# Fitting a nanobody to a strand edge among lysines

This site on a DUF2493 domain-containing protein poses a mixed chemical problem. A β-strand offers backbone groups for hydrogen bonding, aromatic and aliphatic side chains form a hydrophobic patch beside it, and lysines bring both positive tips and long hydrocarbon stems. The binder that has to match all this is a 126-residue nanobody. Every structure and effect on binding described here is a computed estimate, presumably reasonable but never measured.

Target sequence: MKLIIAGSRNFTDYQKLKTECSQFLQGHKNIEIVSGGHYKGADRLGIQYAKEKGFNLIKFPAEWNKFGKAAGPKRNKEMARYADALIVFWDGKSKGTKSMINLAKKEGLKIKIIFYINQS

Starting nanobody: EVQLVESGGGLVQPGGSLRLSCAASGRTSGLYIRAWYRQAPGKGRELVAGIIGVDLTEYADSVKGRFTISRDNAKNTLYLQMNSLRPEDTAVYYCAAGHNSYLELFEFRESYFKYWGQGTLVTVSS

In silico complex, binder last:
Amino acid sequence: MKLIIAGSRNFTDYQKLKTECSQFLQGHKNIEIVSGGHYKGADRLGIQYAKEKGFNLIKFPAEWNKFGKAAGPKRNKEMARYADALIVFWDGKSKGTKSMINLAKKEGLKIKIIFYINQS
Amino acid sequence: EVQLVESGGGLVQPGGSLRLSCAASGRTSGLYIRAWYRQAPGKGRELVAGIIGVDLTEYADSVKGRFTISRDNAKNTLYLQMNSLRPEDTAVYYCAAGHNSYLELFEFRESYFKYWGQGTLVTVSS
Repeated sequence: MKLIIAGSRNFTDYQKLKTECSQFLQGHKNIEIVSGGHYKGADRLGIQYAKEKGFNLIKFPAEWNKFGKAAGPKRNKEMARYADALIVFWDGKSKGTKSMINLAKKEGLKIKIIFYINQS
Repeated sequence: EVQLVESGGGLVQPGGSLRLSCAASGRTSGLYIRAWYRQAPGKGRELVAGIIGVDLTEYADSVKGRFTISRDNAKNTLYLQMNSLRPEDTAVYYCAAGHNSYLELFEFRESYFKYWGQGTLVTVSS
């Protein structure tokens, strides 16, 4: 099972991420965590989760110097083509997260969206 | 608790337009999933359009290109702009909302929605 863990950059609830990802992966074998590699938010917490559980981890960094503004979308499309599923932690607003969801839907991935409320 | 009140229904000729509104009151934070359903006489209730978060939308095939769902979070109001109306659009239109913490497979199942309005009648006839 190749699982993308993605979401908004302001997501900080590791326990929620751990609970939801472990439930989603229940009964699956040969687990690989797929990440965009961003240093904060759901990407960072997903990397932490993979390390804590001892799962394989693959990162798809955006190649900004080669593709400019298209680097993020191109990387997300590569992840969607590589993986089997997406779990995403979304504040309901982030456009980058919306784009990842749409790409995963287009590639036929199994998708779970976890909503959260920003404390303000 | 959340209360939903629809408005904007009425009688309109084929080809006409209506805009439905659904005002939400009460505990409205965290209503990530909103939808419009409709029920024609003698038929089951069916999804018309759904919105996830601010602007991630889905539409029934029968209304694509004619109807637009949107929301104004500052006013806690959901809208359905209905253009190019046809007699088969005649139904009671319901708005729906839920505090669902997740969504799978982009299925707007009725079980995702805890809160429902009382409905507003739209009649399309000459």

Numbering is sequential along each chain rather than by an antibody scheme. Target residues are always labelled as such, and all others belong to the binder.

At the start, CDR3 runs along the strand, pairing the backbones of S101, L103 and L105 with target F115, I113 and I111. CDR1 rests against target F115 and I117. CDR2 covers target W90, and its D55 and E58 form salt bridges with target K98 and K105. Each trial applies its substitutions to the running best.

## CDR1 and CDR3 around target F115

Trial 1 makes G30S+S101T, and predicted affinity is essentially unchanged. Position 30 in CDR1 only grazes target I117 as either glycine or serine, while threonine at 101 in CDR3 keeps the backbone hydrogen bond to target F115. The starting design remains the running best.

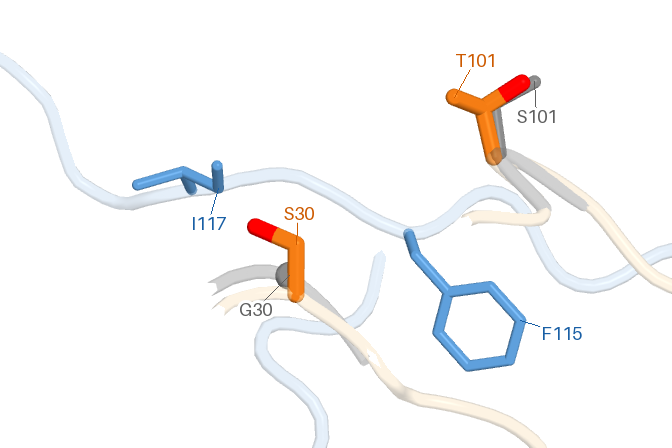
G30S+S101T beside target F115 and I117, with old side chains in gray, new ones in orange and target residues in blue. The close-ups each come from a single predicted structure, whose polar contacts are dashed; the text counts only contacts that most of the models share.

With Y32F in trial 2, the modelled interface improves. This CDR1 residue gives up its hydroxyl and its hydrogen bonding to the backbone of target Y116 and I117. The ring still lies against target F115 and I117 and now also meets target G92 and Y116, suggesting that a snugger fit outweighs the polar contact. Y32F is carried forward.

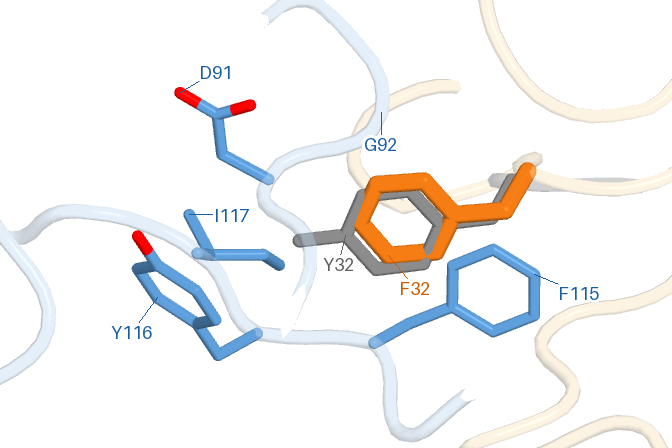
Y32F among target D91, G92, F115, Y116 and I117.

Trial 3, S101I, is predicted to impair binding. The backbone hydrogen bond to target F115 disappears, and isoleucine only brushes target I113 and F115. Nearby, Y102 loses its packing against target I114, as does L103 against target F115. The bulkier side chain probably disturbs how this stretch of CDR3 lies along the strand, and serine stays.

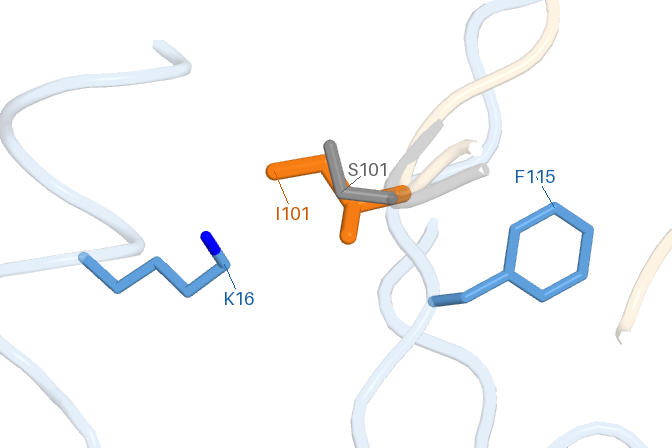
S101I with target K16 and F115.

## CDR2 and the near end of the strand pairing

Predicted affinity decreases with D55L+E58V in trial 4. Leucine still lies against target K98 but cannot pair with its charge, valine scarcely reaches target K105, and V54 loses its packing against target K93. Hydrophobic groups may be poorly buried at these CDR2 positions, but the trial cannot separate that cost from the lost salt bridges, or one substitution from the other.

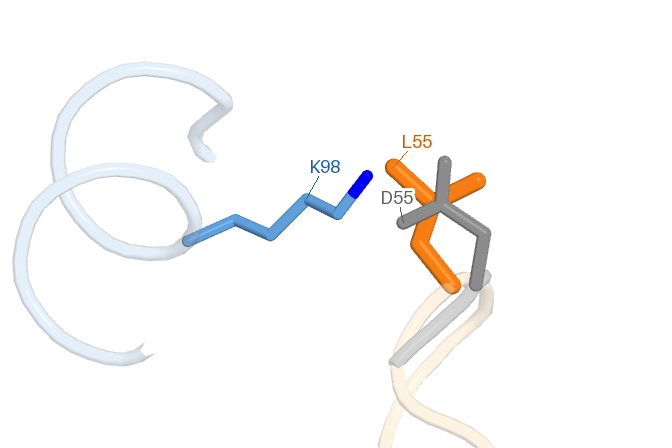
D55L next to target K98.

Trial 5 introduces N100T in CDR3 and leaves the modelled interface about as good as before. Asparagine and threonine both make only glancing contact with target F115, so there seems little to gain or lose. The running best keeps N100.

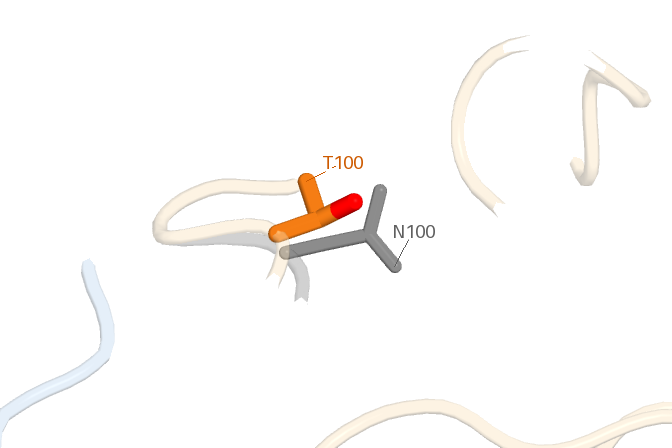
N100T, with no target residue close enough to be drawn.

G53E, in trial 6, lowers predicted affinity. The glycine sits in CDR2, in light contact with target W90 and G92. The glutamate variant cannot be placed reliably, so there are no new contacts to interpret. A long, charged side chain plausibly fits badly where the loop passes the tryptophan.

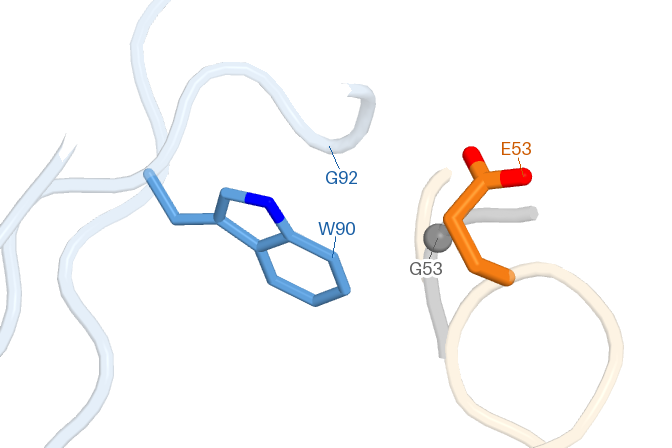
G53E near target W90 and G92.

Trial 7 tests L56I+S101L, and the modelled interface deteriorates. Isoleucine at 56 keeps contact with target W90 and K98 and adds target I101. Leucine at 101 retains the backbone bond to target F115, but L103 no longer rests on that ring. The same loss accompanies S101I, which makes position 101 the likelier cause, though it is not isolated here. The pair is dropped.

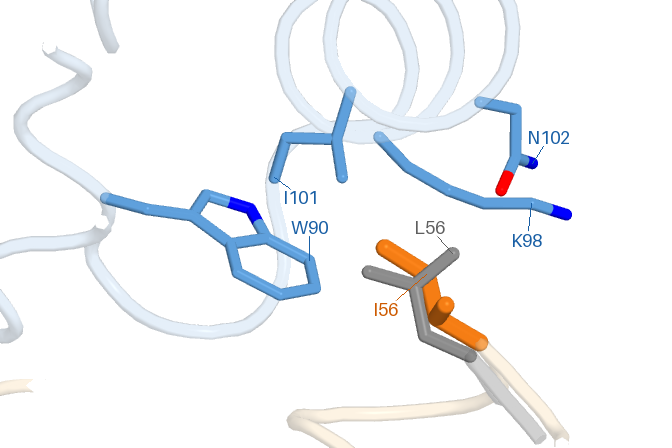
L56I among target W90, K98, I101 and N102.

In trial 8, E58D makes no appreciable difference to predicted affinity. Aspartate keeps the negative charge but is a methylene shorter, and the salt bridge to target K105 gives way to no lasting contact. That bridge apparently contributes little, as is common for ion pairs exposed to water. E58 stays.

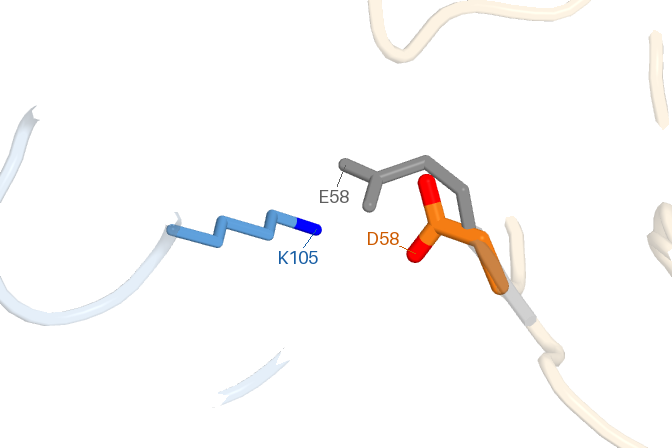
E58D beside target K105.

Trial 9 brings D55W+E58S, and predicted affinity decreases sharply. The acids that pair with target K98 and K105 are gone, and no dependable binding geometry emerges. Since the bridge from position 58 seems dispensable, the bulk of tryptophan or the overall loss of negative charge may matter more, but the contacts cannot settle this.

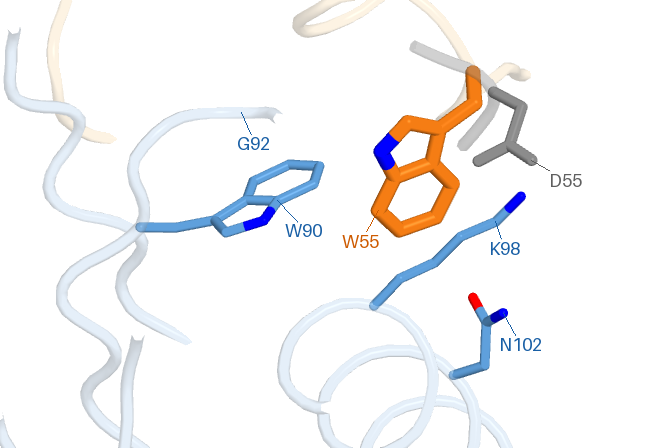
D55W with target W90, G92, K98 and N102.

For D55G+L56I, trial 10, predicted affinity increases. Glycine gives up the salt bridge and nearly all contact with target K98, while isoleucine extends the packing from target W90 and K98 to target I101. The branched side chain may fill this hydrophobic patch better, and glycine may let the loop turn more easily. Neither can be credited alone, and both enter the running best.

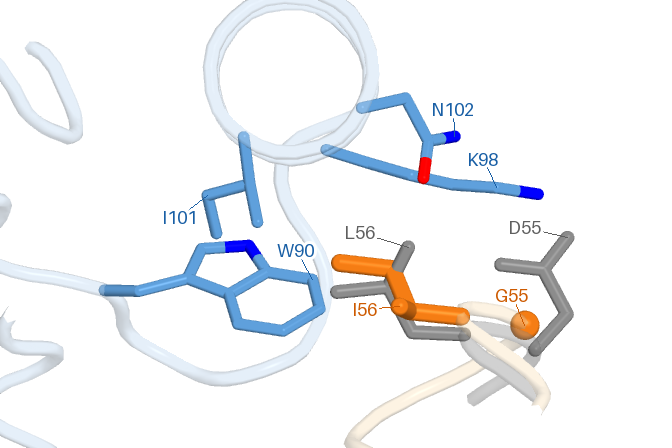
D55G+L56I beside target W90, K98, I101 and N102.

Trial 11, G53D, is predicted to impair binding severely. Where glycine lightly touches target W90 and G92, aspartate leaves the complex without a reliable arrangement. Both acids now fare poorly here, which suggests a spot with little room for a side chain and little to compensate a carboxylate for shedding water.

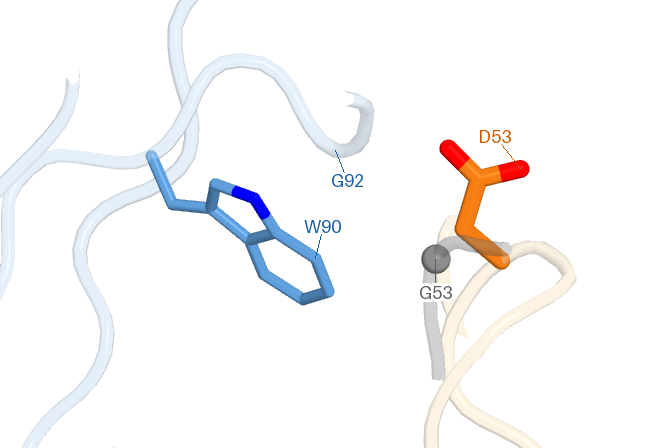
G53D near target W90 and G92.

## CDR3 opposite target I111

Trial 12 makes L105N, and the modelled interface improves. In the running best, L105 no longer holds its original backbone bond or any other steady contact. Asparagine restores the pairing with target I111, and its side-chain amide also hydrogen-bonds to that residue's backbone. L103 and F106 lose their packing against target I113, but securing the strand edge appears to be worth more. L105N is kept.

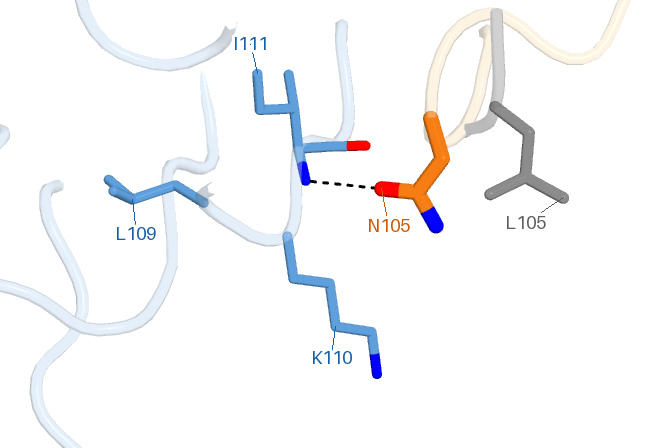
L105N alongside target L109, K110 and I111.

With N105P in trial 13, predicted affinity falls steeply. Proline lies against target I111 and I113, but it has neither a backbone NH nor a polar side chain, and the hydrogen bonds to target I111 vanish. E104 also loses its packing and salt bridge with target K112, and F106 leaves target I101. The rigid ring probably pulls its neighbours out of alignment.

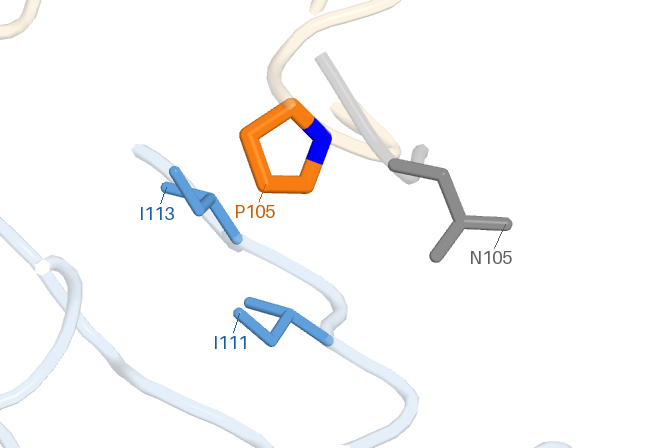
N105P with target I111 and I113, the old binder laid onto the new pose.

N105V, in trial 14, is predicted to weaken binding. Valine makes no persistent contact, and the hydrogen bonds to target I111 are lost, although L103 and F106 regain target I113. This roughly reverses the trade made in trial 12, supporting the idea that the polar anchor matters more than that packing.

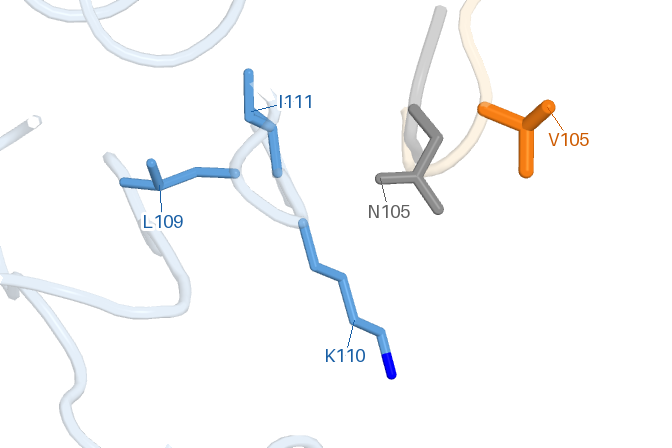
N105V alongside target L109, K110 and I111.

In trial 15, I56L+N105F makes the modelled interface deteriorate. Leucine at 56 touches target W90, K98 and I101, just as isoleucine does. Phenylalanine at 105 keeps the backbone pairing with target I111 and leans on target K110, but cannot supply the side-chain hydrogen bond. The missing amide is a plausible cause, although a subtler misfit at 56 is not excluded. I56 and N105 remain.

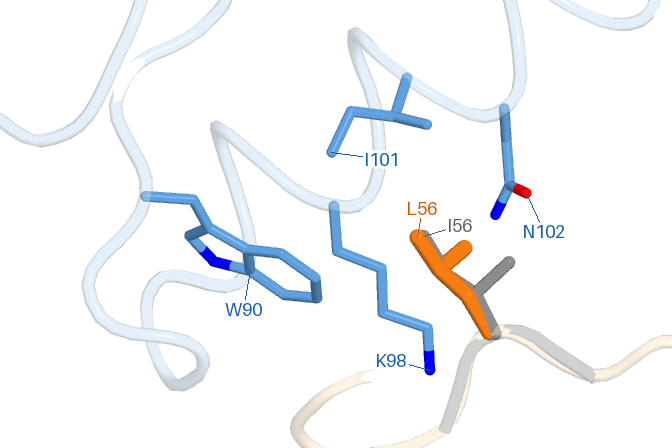
I56L among target W90, K98, I101 and N102.

## Along the strand and its flanking loops

Trial 16 combines S101M+N105V, and predicted affinity decreases. Methionine preserves the backbone bond to target F115. Valine again lets go of target I111 while L103 and F106 return to target I113. Because N105V is unfavourable by itself, this trial says little about methionine.

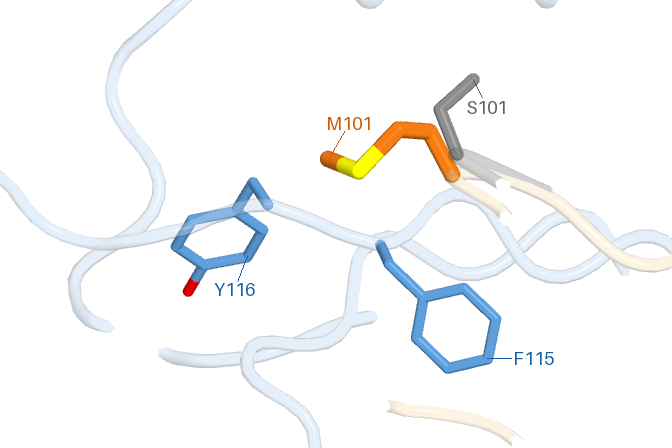
S101M next to target F115 and Y116.

G53V+S101V, trial 17, is predicted to impair binding. Valine at 53 presses against target W90 and G92, but its neighbour V54 loses both its backbone bond to target G92 and its packing against target K93. Valine at 101 keeps the bond to target F115. The pattern suggests that bulk at 53 displaces CDR2, though either substitution could contribute. Neither is retained.

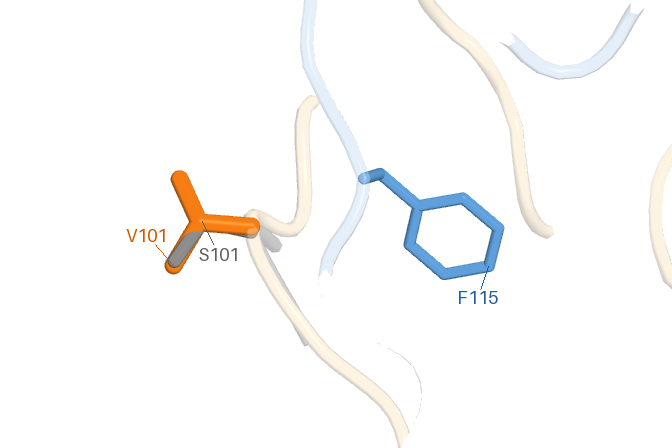
S101V next to target F115.

Trial 18 makes I33V+E104Y, and predicted affinity increases greatly. In CDR1, the smaller valine still contacts target F115. In CDR3, tyrosine gives up the salt bridge to target K112 but continues to lie against it. An aromatic ring can cover a lysine's hydrocarbon stem and interact with its charge, which may help here. The contacts alone do not explain so large a gain or show which substitution supplies it. Both are kept.

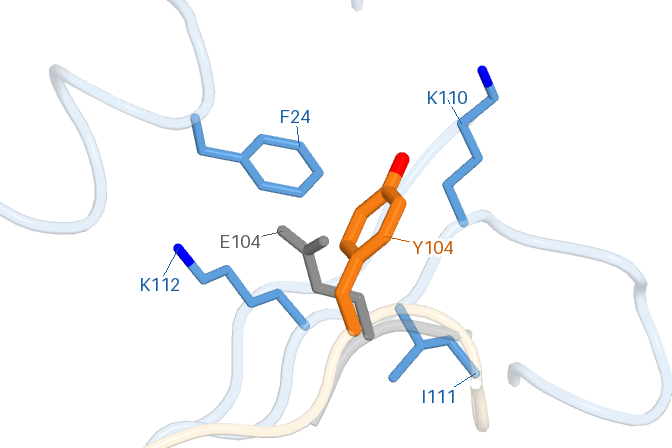
E104Y with target F24, K110, I111 and K112.

## The whole interface

The overall best design carries Y32F+I33V+D55G+L56I+E104Y+L105N. Its predicted binding is far better than that of the starting nanobody, and its interface is modelled with confidence.

Final nanobody: EVQLVESGGGLVQPGGSLRLSCAASGRTSGLFVRAWYRQAPGKGRELVAGIIGVGITEYADSVKGRFTISRDNAKNTLYLQMNSLRPEDTAVYYCAAGHNSYLYNFEFRESYFKYWGQGTLVTVSS

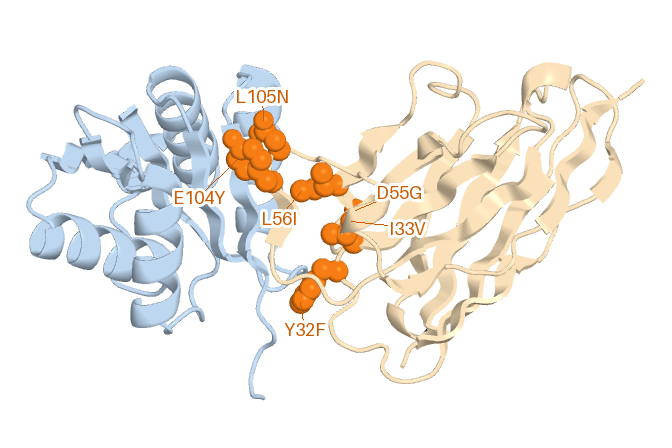
The whole final complex, with the target in pale blue, the binder in pale orange and side chains that differ from the start as orange spheres.

The predictions favour a CDR3 whose backbone at 101, 103 and 105 pairs with target F115, I113 and I111. Position 101 does best with a small polar residue, serine or threonine, and 105 with asparagine, whose amide also reaches the target backbone. Aromatic side chains surround this pairing: Y102 against target K112 and I114, Y104 against target K112, and F106 against target I101, K105 and I111.

In the other loops, the predictions favour close hydrophobic packing, with F32, V33 and I52 around target F115, and I52 and I56 on target W90. Glycine suits position 53, next to the backbone bond from V54 to target G92, and also position 55 when paired with I56. E58 and the backbone of T57 engage target K105, but the models do not call for an acid opposite every lysine.

They disfavour acidic or bulky side chains at 53, large hydrophobic ones at 101, and hydrophobic residues at 105, especially proline. They also disfavour a large hydrophobic residue at 55 combined with loss of the acid at 58. Across this site, extra packing tends to be a poor exchange in the models when it costs the pairing between binder and target backbones.